The target is a signal transduction and transcription protein from the Streptococcus anginosus group, or possibly one domain of it.

Target sequence: MEIMMTSKNPLSNQETLVLKVAAAGVPSKEIAQKRYLSHGTVRNYMSSILTKSAAENRFEAVRIAQENGWL

Starting binder, an 81-residue minibinder: SAEALLADTKDFVTDVNSLTNNPSTDIRQNLPGILASYKNLVRLAEEEIATTKSKDIRKRLTKRLKEMATAVARAKARAAQ

Backbone model:
Amino acid sequence: MEIMMTSKNPLSNQETLVLKVAAAGVPSKEIAQKRYLSHGTVRNYMSSILTKSAAENRFEAVRIAQENGWL
Amino acid sequence: SAEALLADTKDFVTDVNSLTNNPSTDIRQNLPGILASYKNLVRLAEEEIATTKSKDIRKRLTKRLKEMATAVARAKARAAQ
């Protein structure tokens, strides 16, 4: 039995992983360390997430993603 | 790096103040995430303040701790209304 997905997640797989970790309150510095990315790269992921979610900031992006089931 | 932490703490202050200043925001829904981020940033800032040899970094992070505490207090106060 398949669950029908009624809304598409606009985030890439990497963006979804970054946002999941950020939702737990992990700062971008620590996300970068855990993911073996530069701090600037993580901030670029966050900027793209804000654009794709139409969010003003990361806290709203988390809320929107949770409401839509993207996380 | 200390500069990465200064950027993260600045983003936190900006984002929390933006939420609190927007009357349409459901601040209660956002508060758990704000508090989780605050806890981690304070831990990192206090660790850097305790270990850095740079007077400039210590001064900037000490000021940032006050700014973050103020932003969080405002968010909590609004959530209590």

The site is mostly helical, with contributions from loops. The binder's first helix runs past target Ser28, Lys29, His39, Arg43 and Asn57, and its second past target Gly25, Pro27, Glu30, Arg63 and Glu67. Both meet target Phe59 and Glu60. Each design adds a mutation to the baseline, the best binder so far. All structures and binding effects described here are computed, not measured.

The first design, A36S, replaces a second-helix alanine that grazes target Ala24 and Gly25. According to the prediction, it makes the binder worse at holding the target, and it is dropped. The serine does hydrogen bond to the backbone of target Ala24, but that may not repay the loss of alanine's stronger preference for a helix.

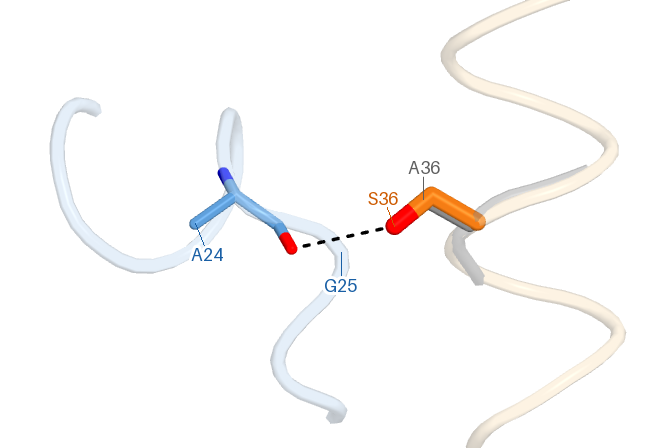
A36S beside target Ala24 and Gly25, with the old side chain in gray, the new one in orange and target residues in blue. In every panel, a dashed line is a polar contact in that particular model; only those that persist from model to model count as bonds in the text.

L5R changes a first-helix leucine in light contact with target Lys29. Predicted binding is far down against the baseline, so the leucine stays. The variant has no reliable placement on the target. A positive charge next to that lysine could be repelled, or the leucine may support the binder's own fold.

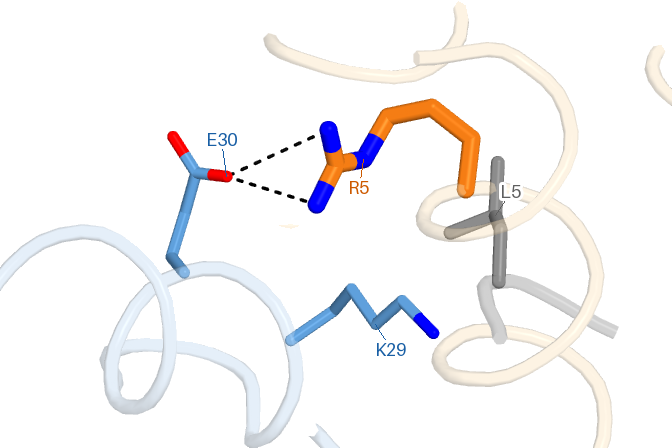
L5R with target Lys29 and Glu30.

L19G removes a first-helix side chain that rests against target Asn57, Phe59 and Glu60. The mutation raises predicted affinity, and this design becomes the baseline. Glycine only brushes target Asn57, but binder Asn22 gains a hydrogen bond to target Glu56, and binder Asn30 now lies against target Phe59. Less bulk and more backbone freedom near the end of the helix may let these residues settle closer.

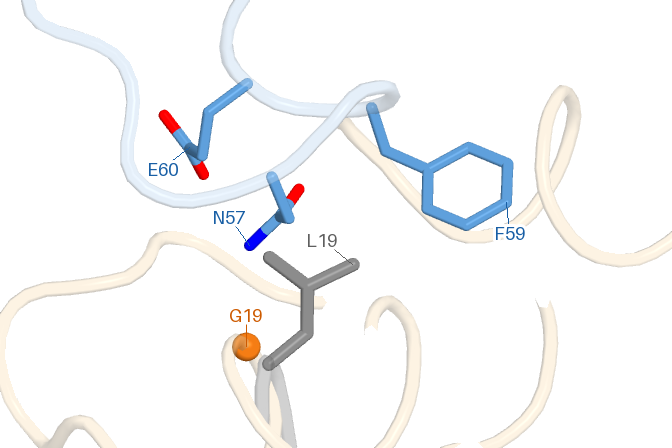
L19G with target Asn57, Phe59 and Glu60.

A4W puts tryptophan early in the first helix, where alanine sits against target Lys29 and His39. The variant is expected to fall far short of the baseline in binding and is set aside. No dependable bound arrangement emerges, plausibly because the large, rigid ring cannot fit beside those two side chains.

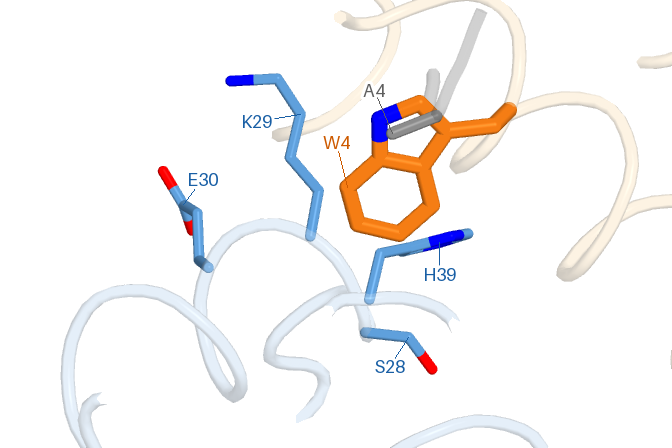
A4W laid onto the baseline's pose, with target Ser28, Lys29, Glu30 and His39.

T9V swaps a hydroxyl for a methyl group at a first-helix position with no lasting target contact. The prediction has the binder holding the target much less well, so threonine is kept. Valine makes no lasting contact either, yet binder Ala4 loses touch with target Lys29, and binder Asp8 loses its hydrogen bond to the backbone of target Ser28. The effect appears indirect, and the contacts do not reveal its cause.

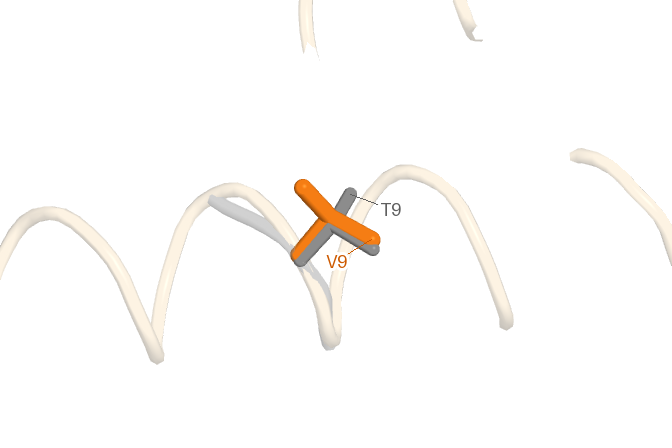
T9V, with no target residue near enough to be drawn.

L44D introduces an acid in the second helix, where leucine lies against target Pro27 and Glu30. Computed binding drops sharply against the baseline, and the mutation is discarded. Aspartate only skims target Pro27 and Lys29. Binder Ser37 picks up target Gly25, but binder Ala4 and Asp8 lose their packing against target Lys29 and His39 respectively, and binder Asn30 loses its hydrogen bond to target Glu60. The likely cost is leucine's close fit, perhaps compounded by repulsion from target Glu30.

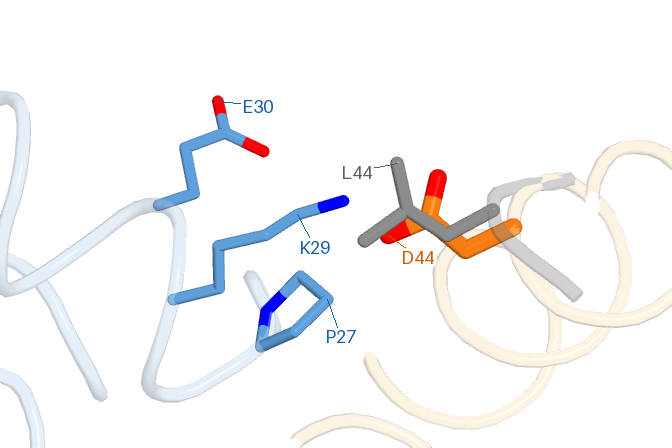
L44D with target Pro27, Lys29 and Glu30.

D15L replaces a first-helix aspartate that contacts target Asn57 and Phe59. It greatly lowers modelled affinity, so aspartate remains. The variant cannot be placed on the target with confidence. Although leucine might seem a natural partner for phenylalanine, target Asn57 and Arg58 make this spot partly polar, which probably suits a short acid better.

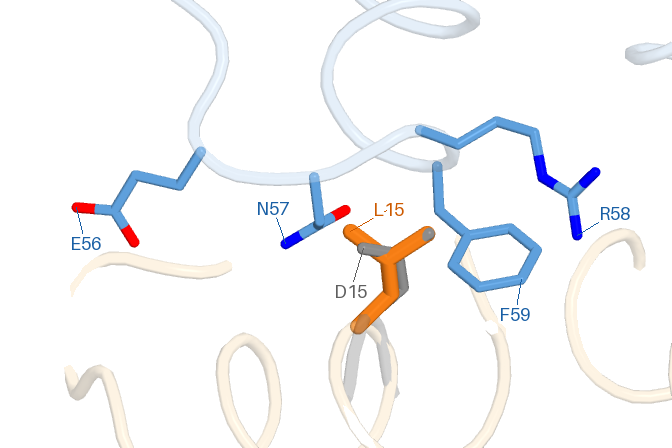
D15L laid onto the baseline's pose, with target Glu56, Asn57, Arg58 and Phe59.

L44I exchanges the leucine against target Pro27 and Glu30 for its isomer. This variant is expected to bind far more weakly than the baseline and is not kept. Its bound position is uncertain. Isoleucine branches closer to the backbone and is less comfortable in a helix, so the two mutations here suggest that leucine's shape matters as well as its hydrophobicity.

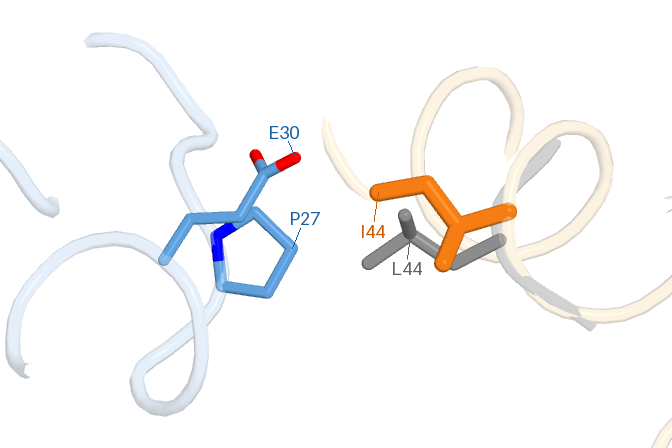
L44I laid onto the baseline's pose, with target Pro27 and Glu30.

N30Y changes a second-helix asparagine that touches target Phe59 and hydrogen bonds to target Glu60. According to the prediction, the binder becomes much worse at holding the target, and the baseline stands. Tyrosine spreads across target Phe59, Glu60 and Arg63 without making that hydrogen bond. Binder Gln29 also loses contact with target Arg63, and binder Asp8 its bond to the backbone of target Ser28. The ring's added contact apparently fails to make up for what it displaces.

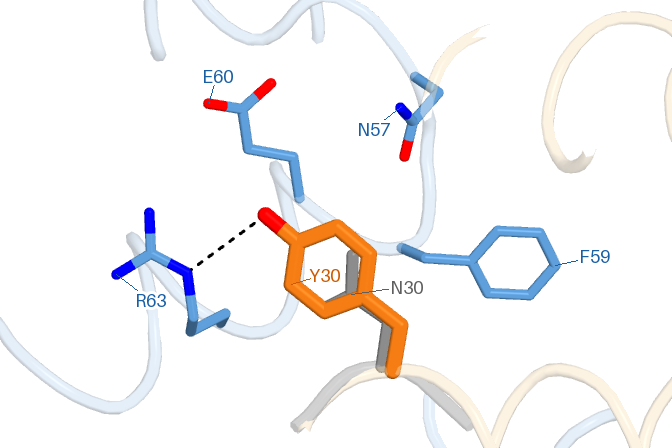
N30Y with target Asn57, Phe59, Glu60 and Arg63.

A4Q returns to the first-helix alanine against target Lys29 and His39. Predicted binding is about flat against the baseline, which keeps its alanine. Glutamine touches the same two residues. Unlike tryptophan, it is slim and flexible, so it can probably bend into the available space without adding anything useful.

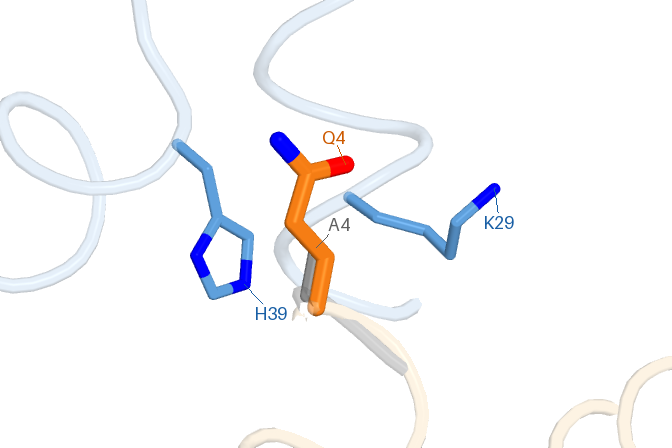
A4Q with target Lys29 and His39.

I34V trims one carbon from a second-helix isoleucine that leans on target Phe59. It leaves computed affinity essentially unchanged and is not carried forward. Valine still reaches the ring, which suggests that either branched hydrophobic side chain supplies the needed contact.

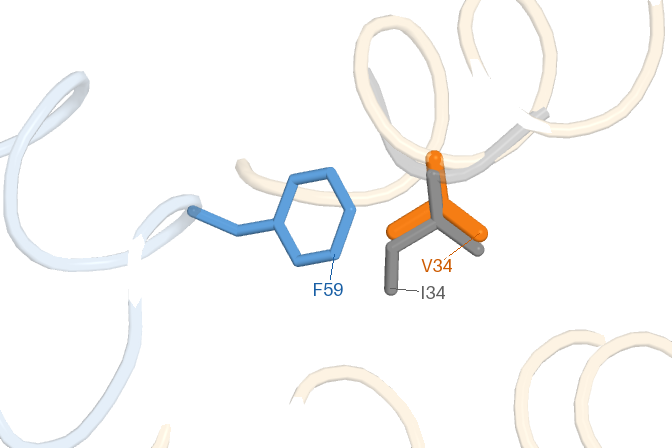
I34V with target Phe59.

G33L adds a side chain in the second helix, where glycine has only marginal contact with target Phe59. The variant is expected to surpass the baseline in binding and takes its place, carrying L19G+G33L. Leucine nestles against target Ala23, Phe59 and Val62, probably burying a hydrophobic patch that glycine leaves uncovered, and it may also steady the helix. Binder Thr25 gains a hydrogen bond to target Glu60 as binder Asn30 loses its own, and binder Asp8 loses its bond to the backbone of target Ser28.

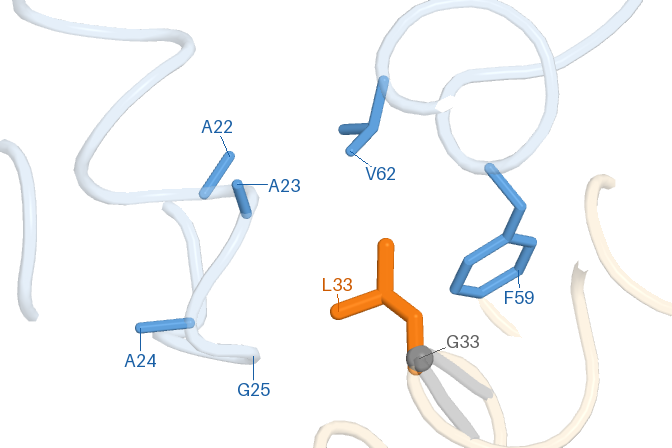
G33L with target Ala22, Ala23, Ala24, Gly25, Phe59 and Val62.

N30Y is now made on this baseline, where the asparagine's only contact is with target Phe59. The prediction leaves the binder about as good at holding the target as before, so asparagine stays. Tyrosine again covers target Phe59, Glu60 and Arg63. Binder Ser18 gains contact with target Asn57, and binder Gln29 a hydrogen bond to target Arg63, while binder Thr25 loses its bond to target Glu60 and binder Ser37 its contact with target Phe59. The mutation may cost less this time because the asparagine has no hydrogen bond to the target left to lose. A mutation's effect can depend on the sequence around it.

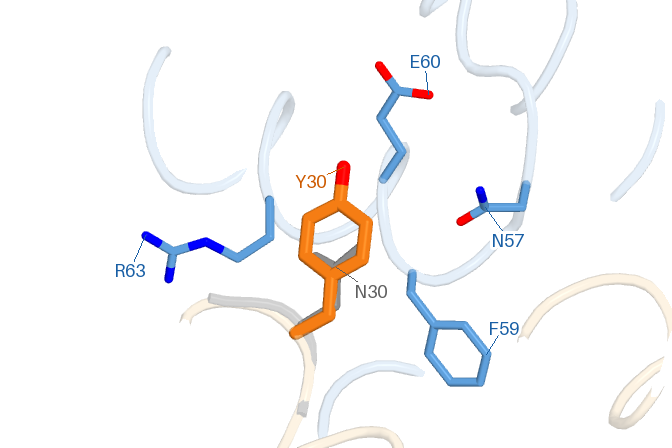
N30Y with target Asn57, Phe59, Glu60 and Arg63 drawn around it.

Q29L replaces a second-helix glutamine that lies along target Arg63. Modelled binding is far below the baseline, and the mutation is dropped. No trustworthy complex is obtained. With target Arg63 and Glu67 nearby, this charged edge of the site probably prefers a polar amide to a hydrocarbon.

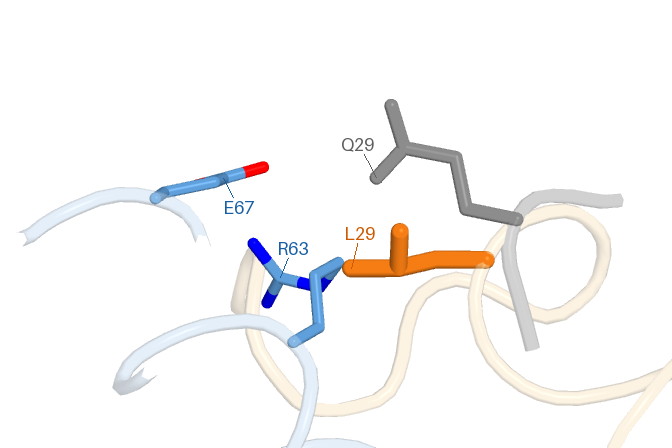
Q29L laid onto the baseline's pose, with target Arg63 and Glu67.

A36G removes the methyl group that grazes target Ala24 and Gly25. It lowers predicted affinity by a wide margin, so alanine is retained. The variant finds no well-defined position on the target. Serine favors a helix less than alanine does, and glycine less still, so both results here fit a role in keeping the second helix in shape.

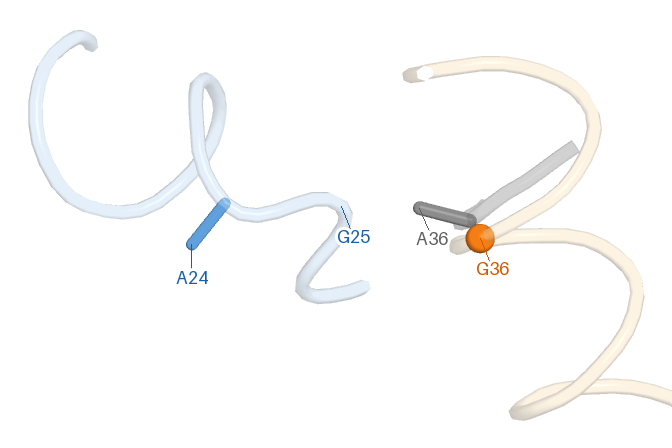
A36G laid onto the baseline's pose, with target Ala24 and Gly25.

R43E reverses the charge of binder Arg43, a second-helix residue that forms a salt bridge with target Glu30. The variant is expected to roughly equal the baseline in binding and is not adopted. Glutamate has no persistent target contact. Binder Asp8 and Asn30 recover their hydrogen bonds to the target's Ser28 backbone and Glu60 respectively, while binder Thr25 loses its bond to that glutamate. Either the salt bridge contributes little or these shifts offset its loss.

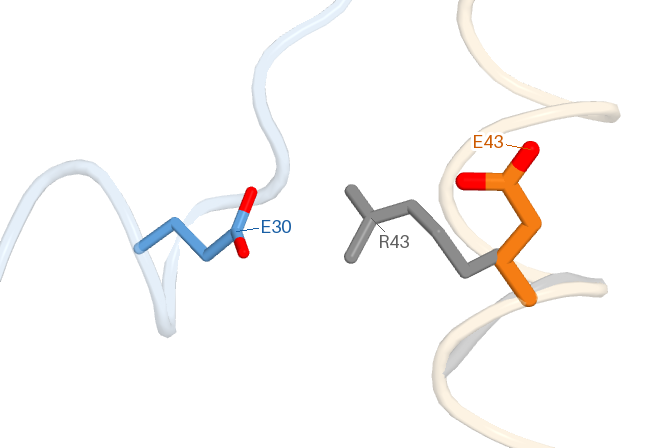
R43E with target Glu30.

N40H changes a second-helix asparagine that hydrogen bonds to the backbone of target Gly25 and rests on target Pro27. According to the prediction, it makes the binder far worse at holding the target, and asparagine is kept. How the variant would sit is unresolved. Histidine can also donate a hydrogen bond, but its ring probably cannot match the amide's geometry so close to the target's loop.

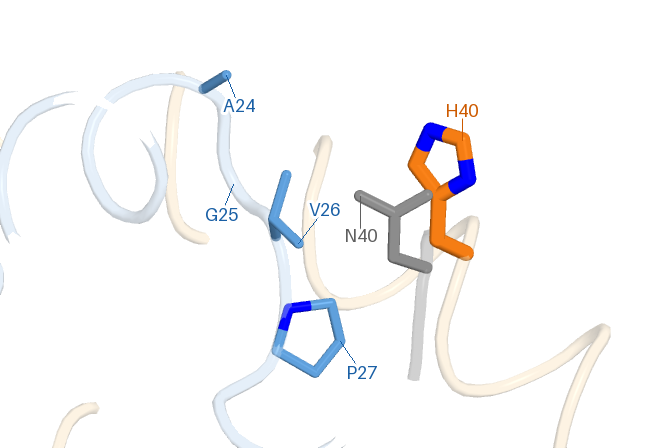
N40H laid onto the baseline's pose, with target Ala24, Gly25, Val26 and Pro27.

The best design overall is L19G+G33L. It is predicted to bind far better than the starting binder, and its interface is modelled with confidence.

Final sequence: SAEALLADTKDFVTDVNSGTNNPSTDIRQNLPLILASYKNLVRLAEEEIATTKSKDIRKRLTKRLKEMATAVARAKARAAQ

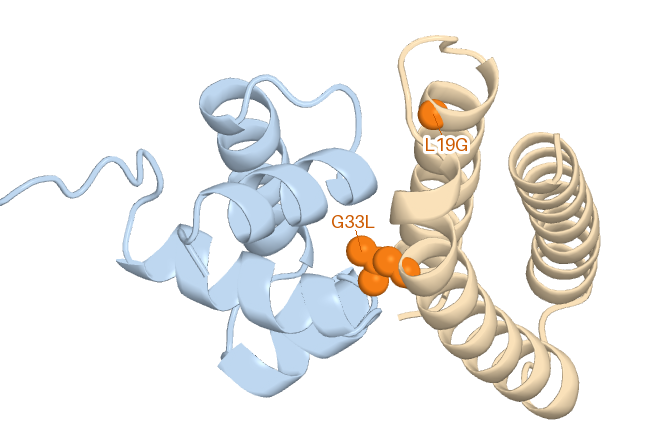
The whole final complex, with the target in pale blue, the binder in pale orange and the changes from the start, L19G+G33L, as orange spheres.

The predictions favor a binder that covers two hydrophobic features of this target. Target Phe59 is surrounded by binder Phe12, Asp15, Val16, Asn30, Leu33, Ile34 and Ser37. Here leucine at binder position 33 extends the cover to target Ala23 and Val62, position 34 accepts isoleucine or valine, and nearby position 19 does better with glycine than leucine. Target Pro27 is covered by binder Asn40, Leu41 and Leu44, with the small amide preferred at 40 and leucine's particular shape at 44.

Around these patches, the predictions favor keeping the binder's Asp15 near target Asn57 and Arg58 and its Gln29 beside target Arg63, along with its Leu5, Thr9 and Ala36, which touch the target little if at all. Binder Asp8, Asp11, Ser18, Asn22 and Thr25 add polar contacts whose individual worth is untested. The binder tolerates glutamine at 4, glutamate at 43 and, once Leu33 is present, tyrosine at 30. The changes to avoid are bulky rings at 4 and 40, leucine at the polar positions 15 and 29, arginine at 5, valine at 9, an acid or isoleucine at 44, and weaker helix formers at 36.